A histidine on a surface helix of the ribonuclease VapC, from Pseudomonadota, lay in the middle of the site examined here, with several arginines and the end of a second helix around it. The binder was a helical miniprotein of 73 residues.

Target sequence: MIVDTSIIVALAAREASCVWIHRAFEAHPHERLRMSWVNIAEAGMVLERATGGASVELEGALRALGVEALEVDFQILGAAIGARSRFPLNFGDCFAYAHASLRREPLMTLDEDFLSSDLQTVVHPKRWPVAERVSARKPARRKLPR

Starting binder: MLDKEQLLKKLRYLEKQLEALKEYLEEEEKELKEGGGKDEDAKELIELIKKRIERVKKQIEEVKEEIKKVESQ

Computed backbone of the complex, before any changes:
């Protein structure tokens, strides 16, 4: 299963969506989690801007989830370039798409833009909604600059 | 089939994952207690983390058994 930047940022920043993410993970208990180095870098930059000390939180989240980092080769690069012109995906999303597409693996994301793609399986709250319970913690998600 | 070197690599990976999950659990349990013990989403998150810990423990035992089988050949 491929995870994108939004999943790692939400876990590391302890956002309200963490419960849904862990429920989705428990629905796929034998799936190895994989993530592009491009999305790992993006997550690190996002967390650095938010907290000023991203590396410990990022490494801890990746280790707890058992995330395998994926390399970018010319096949992945070509698929990411093609995705940019075909779908409403930002730079980082194009690499998450490319890995999921070429590996034929599900993509887990909080980003709705992937729902407009041709991926066979997107694990997203709108296609697999969390139960009605609202977090007691204040939901304070803000799209960080790219 | 994985060879012994690949199995040992997988075992170290799982052991590090288990350690990180136990730290995550401790942090979430501390926050629930400090918040008065009433956050239902935090309670559910703790239970989900515990389930994942048990699953990783089971995977560790399965890999250890596979290593024993390879060593007995």
């Amino acid at each position: 299963m491929i995870v994108d930047t939004s999943i790692i940022v939400a876990l590391a920043a302890r956002e309200a969506s963490c419960v849904w993410i862990h429920r989705a993970f428990e629905a796929h208990p034998h799936e190895r989690l994989r993530m592009s180095w491009v999305n790992i870098a993006e997550a690190g930059m996002v967390l650095e801007r938010a907290t000023g000390g991203a590396s410990v939180e990022l490494e801890g989240a990746l280790r707890a989830l058992g995330v395998e980092a994926l390399e970018v080769d010319f096949q992945i690069l070509g698929a990411a370039i093609g995705a940019r012109s075909r779908f409403p995906l930002n730079f980082g999303d194009c690499f998450a798409y490319a890995h999921a597409s070429l590996r034929r693996e599900p993509l887990m994301t909080l980003d709705e833009d992937f729902l407009s793609s041709d991926l066979q399986t997107v694990v997203h709250p709108k296609r697999w909604p969390v139960a009605e319970r609202v977090s007691a913690r204040k939901p304070a998600r803000r799209k960080l600059p790219r | 089939m994985l060879d012994k070197e690949q199995l040992l690599k997988k075992l170290r990976y799982l052991e590090k994952q288990l350690e990180a999950l136990k730290e995550y659990l401790e942090e979430e349990e501390k926050e629930l207690k400090e918040g008065g013990g009433k956050d239902e989403d935090a309670k559910e998150l703790i239970e989900l983390i515990k389930k994942r810990i048990e699953r990783v423990k089971k995977q560790i035992e399965e890999v250890k058994e596979e290593i024993k089988k390879v060593e007995s050949q």

All structures and binding outcomes below are computational estimates, and none has been measured.

In the starting model, the binder's first helix ran past target residues Arg63 to Gly66 and reached His22 and the loop residue Arg14. Its second helix lay along the target helix bearing Val19, His22, Arg23 and Glu26. Each variant was made from, and compared with, the best design so far, called the incumbent.

The first variant was Leu21→Arg/Asp41→Ser. Leu21, on the first helix, had rested against target Ala64, and Asp41, on the second, against target Val19. The result was a large predicted loss. No reliable complex was obtained. A long, charged arginine may have been ill suited to the small nonpolar surface of Ala64, but the two edits were not separated.

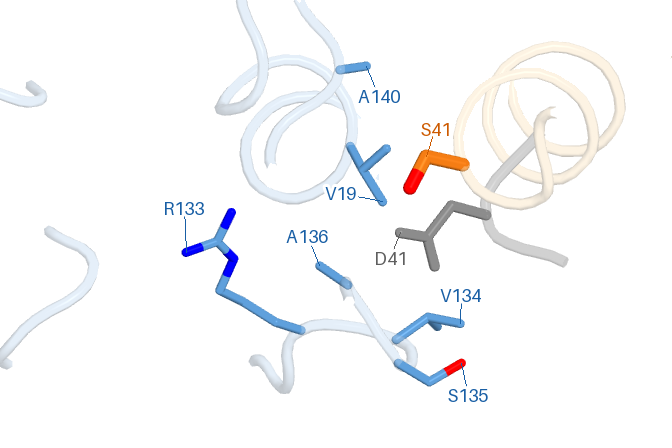
Asp41→Ser, with the old side chain in gray, the new one in orange and target residues, including Val19, Arg133 and Val134, in blue. In every panel, a dashed line is a polar contact in that particular model; the text counts only contacts that most of the models share.

Arg52→Phe replaced a second-helix arginine that had hydrogen-bonded to the backbone of target Leu65. It produced a predicted gain and became the incumbent. The phenylalanine lay against Leu65, suggesting that nonpolar contact served this spot better than a hydrogen bond from a flexible, charged side chain.

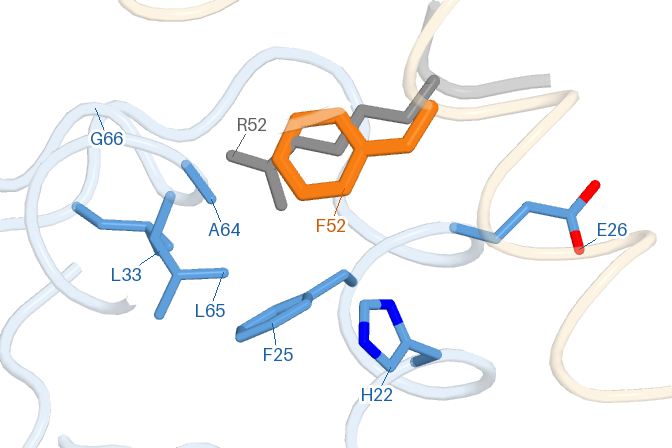
Arg52→Phe among target residues including His22, Phe25 and Leu65.

Tyr13→Asp/Leu48→Tyr altered both helices. In the incumbent, Tyr13 lay over target Gly66 and hydrogen-bonded to the backbone of Gly66 and Val67, while Leu48 sat against target His22, Arg23 and Glu26. A predicted loss followed, and neither edit was kept. Tyr48 retained the leucine's partners, but Asp13 made no persistent contact. Elsewhere, binder Glu27 gained a salt bridge to target Arg14, and binder Lys51 lost touch with target Glu26. Aspartate was probably too short to reach the loop, although the cost could have come from either edit.

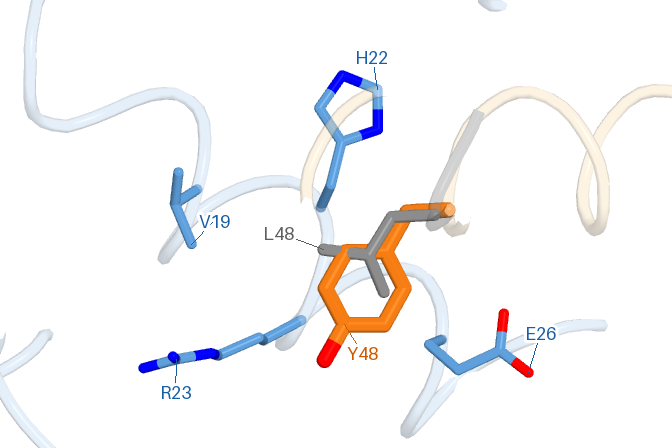
Leu48→Tyr beside target Val19, His22, Arg23 and Glu26.

In Leu21→Glu/Glu27→Pro, the edited residues were the leucine adjoining target Ala64 and a first-helix glutamate that only grazed target Arg14. The predicted loss was large, and the binder could no longer be placed with confidence. Either edit offered a plausible cause: glutamate, like arginine earlier, put a charge at a nonpolar contact, and proline within a helix interrupts its backbone hydrogen bonds.

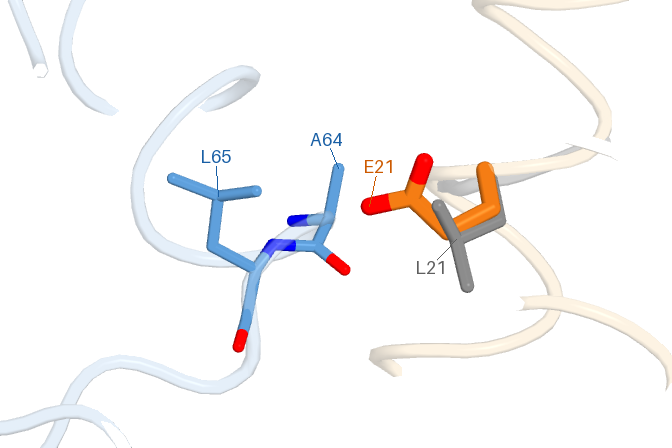
Leu21→Glu near target Ala64 and Leu65, with the variant superimposed on the earlier design's pose.

Glu27→Tyr changed only that glutamate at the fringe of target Arg14. This variant took over as the incumbent with a predicted gain. The tyrosine settled against the arginine. An aromatic ring offers a broad surface to arginine's flat, positively charged end, which may have been worth more than a marginal contact between opposite charges.

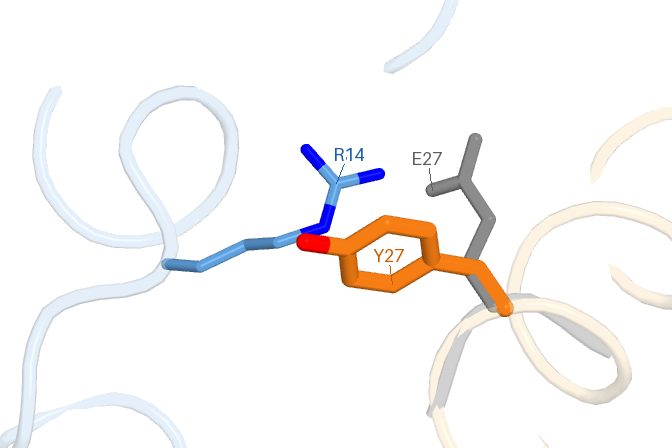
Glu27→Tyr and target Arg14, with the old binder superimposed on the new pose.

Leu48→Phe exchanged the second-helix leucine lying against target His22, Arg23 and Glu26 for an aromatic residue. It brought a large predicted loss and left no dependable model of the complex. The position appeared to need more than hydrophobicity, perhaps leucine's particular shape. Bulk alone was an incomplete explanation, since the earlier variant carrying tyrosine here had still docked.

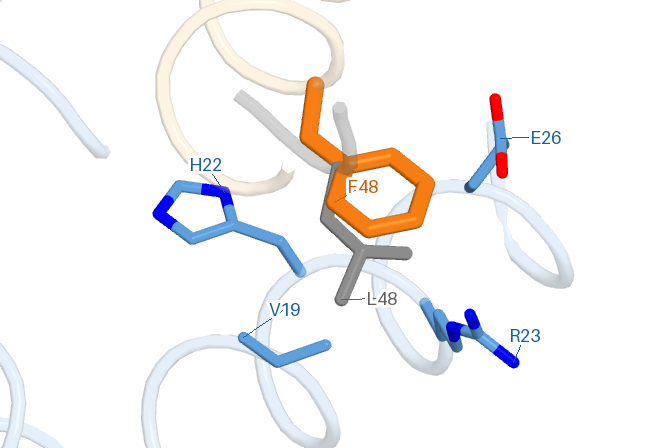
Leu48→Phe with target Val19, His22, Arg23 and Glu26.

Tyr24→Glu/Glu40→Pro removed a first-helix tyrosine that both touched and hydrogen-bonded to target His22, along with a glutamate that had no stable target partner. The pair gave a predicted gain, and both edits were carried forward. Glu24 formed a salt bridge with target Arg14, while binder Glu28 lost its own bridge to that residue. Pro40 stayed out of contact, near the start of the second helix, where proline is usually tolerated. A better placed charge pair or a more rigid helix start could have accounted for the gain.

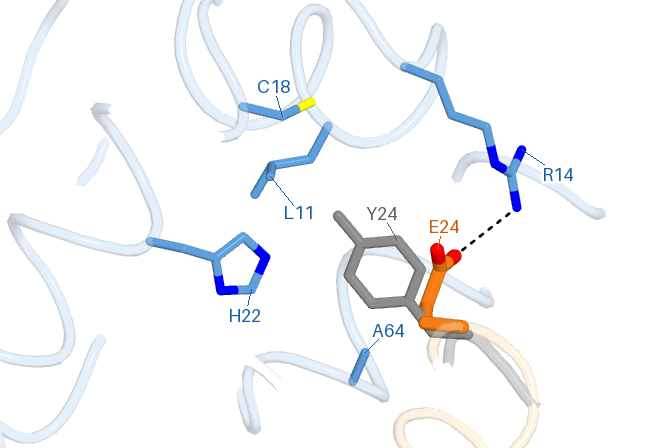
Tyr24→Glu among target residues including Arg14, Cys18 and His22.

Tyr13→Phe/Lys51→Arg involved the tyrosine bonded to the backbone of target Gly66 and Val67 and a second-helix lysine leaning on target Glu26. Predicted binding was essentially unchanged, and the incumbent stood. Phe13 still covered Gly66 without the hydrogen bonds, and Arg51 added a salt bridge to its contact with Glu26. Binder Gln17 now touched target Arg63, but binder Lys16 brought a like charge close to that arginine. These changes may have offset one another, or each may have mattered little.

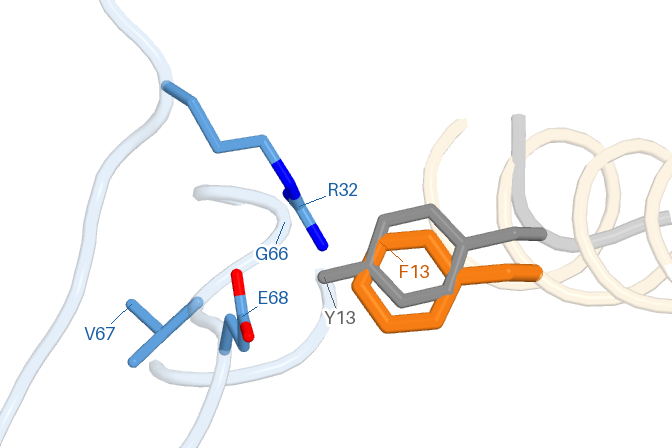
Tyr13→Phe near target Arg32, Gly66, Val67 and Glu68.

Glu31→Ala/Leu32→Phe changed neighboring residues late in the first helix, neither of which consistently touched the target. There was no appreciable predicted gain or loss, and the variant was set aside. The new side chains also remained off the interface, which probably explained the indifference.

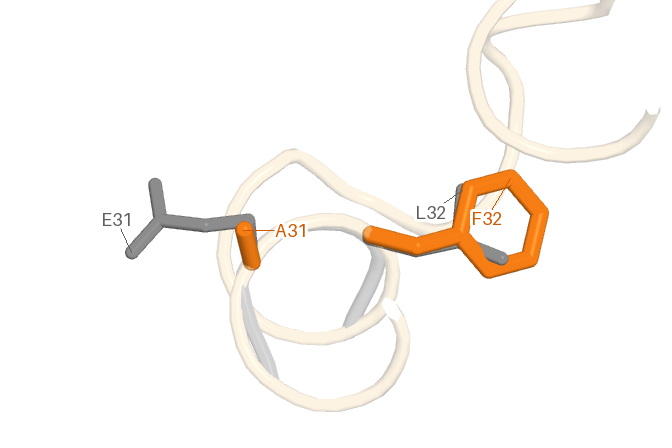
Glu31→Ala/Leu32→Phe, with no target residue near enough to be drawn.

Tyr13→Phe was then made alone, deleting the hydroxyl that bonded to the target backbone at Gly66 and Val67. The prediction stayed about level with the incumbent, which was retained. The ring remained on Gly66, and binder Ile49 came into contact with target His22. The hydrogen bonds therefore seemed to add little net benefit, perhaps because water could replace them. The result also implied that Arg51 had contributed little in the earlier pair.

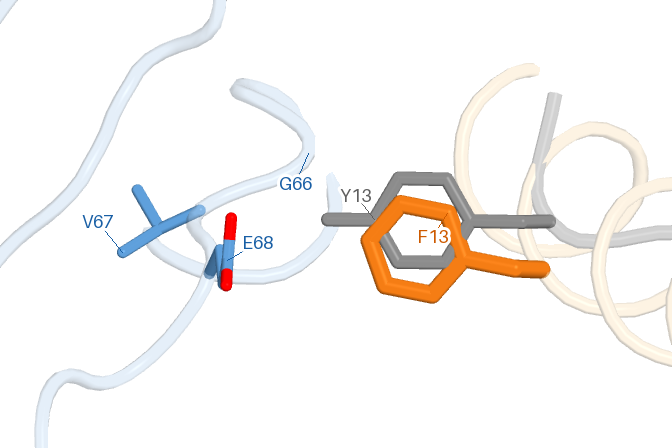
Tyr13→Phe beside target Gly66, Val67 and Glu68.

Leu45→Ile/Leu48→Tyr edited successive turns of the second helix. Leu45 had contacted target Cys18, Val19 and His22, and Leu48 target His22, Arg23 and Glu26. A large predicted loss resulted, with no trustworthy binding arrangement. Because Tyr48 had allowed docking in another background, isoleucine's branching next to the backbone may have added to the misfit, though that edit was not tested alone.

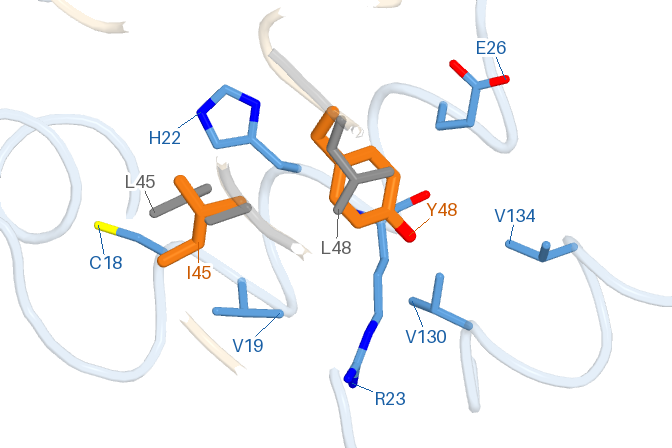
Leu45→Ile/Leu48→Tyr superimposed on the earlier design's pose, with target residues including Cys18, Val19, His22, Arg23 and Glu26.

Glu31→Ala by itself shortened a glutamate that had no lasting contact with the target. It was neutral in the prediction and was not adopted. Alanine likewise found no partner, consistent with a position outside the interface.

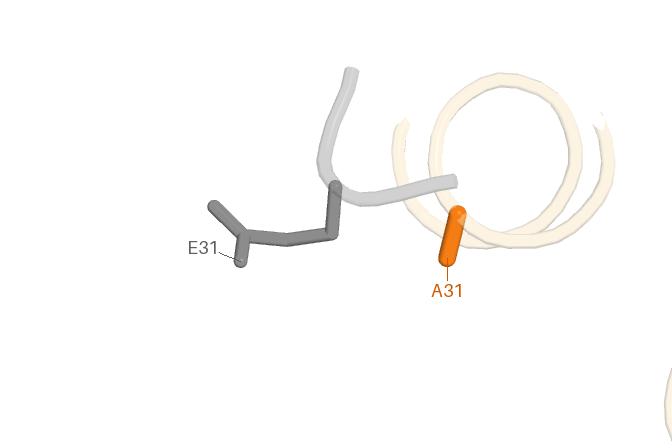
Glu31→Ala, with no target residue within drawing range.

Leu48→Val/Ile49→Gln replaced the leucine on target His22, Arg23 and Glu26 and an adjacent isoleucine that just brushed His22. The variant suffered a large predicted loss, and its position on the target was uncertain. Valine may have been too short to fill the leucine's place, and glutamine introduced a polar group beside it. The blame could not be divided between them.

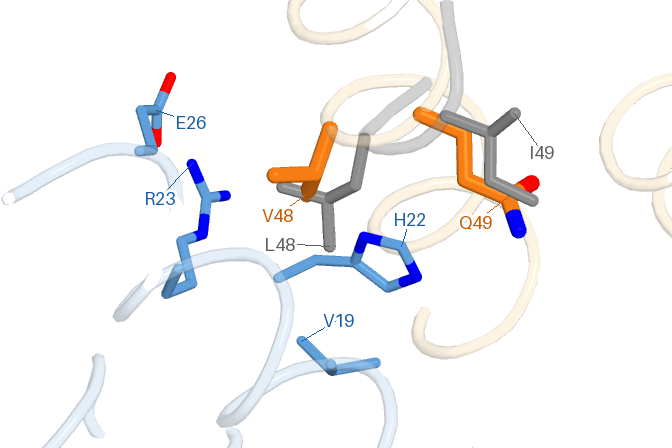
Leu48→Val/Ile49→Gln opposite target Val19, His22, Arg23 and Glu26.

Glu28→Gln/Glu31→Ala removed two negative charges from the first helix, where Glu28 made only glancing contact with target Arg14 and Glu31 had no regular partner. A predicted gain made this the new incumbent. Gln28 still only skimmed Arg14, while binder Ile49 now rested on target His22. Since Glu31→Ala had been neutral alone, the gain probably depended on Gln28, by itself or together with Ala31. Its contacts did not explain why, although reduced repulsion from binder Glu24, one turn away, was a possibility.

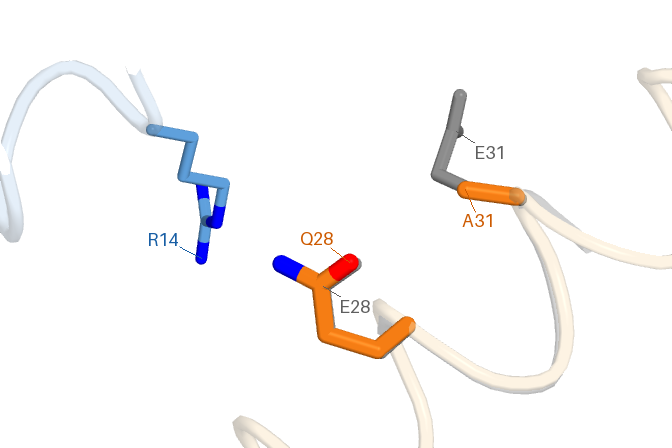
Glu28→Gln/Glu31→Ala with target Arg14.

Gln17→Leu substituted a first-helix glutamine that hydrogen-bonded to the backbone of target Ala64 and Leu65 and fitted against Ala64 and Gly66. This single edit caused a large predicted loss, and no convincing complex remained. Backbone carbonyls at the end of a helix often lack partners, and glutamine's amide can satisfy them where leucine cannot. These bonds probably helped to hold the binder in register.

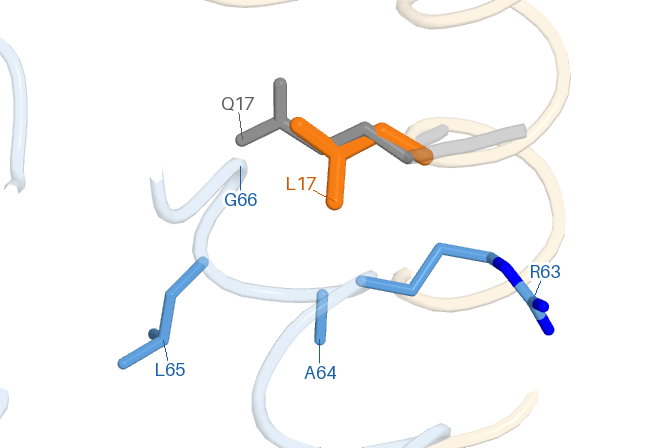
Gln17→Leu superimposed on the earlier design's pose, beside target Arg63, Ala64, Leu65 and Gly66.

Tyr13→Trp/Arg55→Met changed the tyrosine on the target's Gly66–Val67 loop and a second-helix arginine that formed a salt bridge with target Glu26 and touched Pro29. The outcome was a large predicted loss, without a credible docked model. Methionine could not preserve the salt bridge, and tryptophan may have been too large for the loop, but neither effect was isolated.

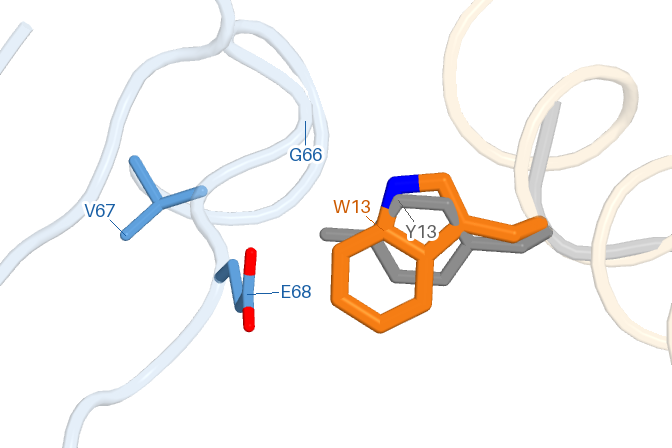
Tyr13→Trp superimposed on the earlier design's pose, near target Gly66, Val67 and Glu68.

The best design overall carried Tyr24→Glu/Glu27→Tyr/Glu28→Gln/Glu31→Ala/Glu40→Pro/Arg52→Phe. It showed a large predicted gain over the start, and its interface was modelled with confidence.

Final binder: MLDKEQLLKKLRYLEKQLEALKEELEYQEKALKEGGGKDPDAKELIELIKKFIERVKKQIEEVKEEIKKVESQ

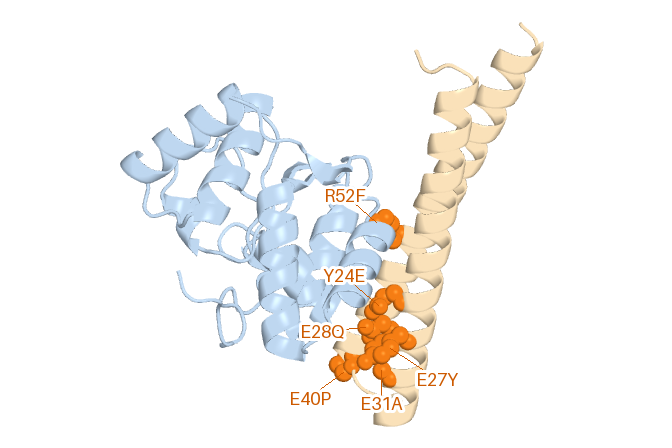
The whole final complex, with the target in pale blue, the binder in pale orange and side chains that differ from the start as orange spheres.

Taken together, the predictions favored a nonpolar center on the binder: Leu45, Leu48 and Ile49 around target His22, Phe52 on target Leu65, and Ala20 and Leu21 on target Ala64. Beside it they favored a hydrogen-bonding amide, Gln17, facing the target backbone, and either tyrosine or phenylalanine at position 13 over target Gly66. Near target Arg14, the preferred combination was an aromatic residue at 27, a glutamate at 24 and a neutral glutamine at 28, although only the first was tested alone. Salt bridges from binder Glu44 to target Arg23 and from binder Arg55 to target Glu26 bordered the final interface, while positions 31, 32 and 51 tolerated the edits tried.

The predictions argued most directly against leucine at 17 and phenylalanine at 48, and every variant that gave up Leu48 lost ground. On the weaker evidence of paired edits, they also disfavored a charge at 21, proline at 27, aspartate or tryptophan at 13, isoleucine at 45, glutamine at 49 and the loss of Arg55.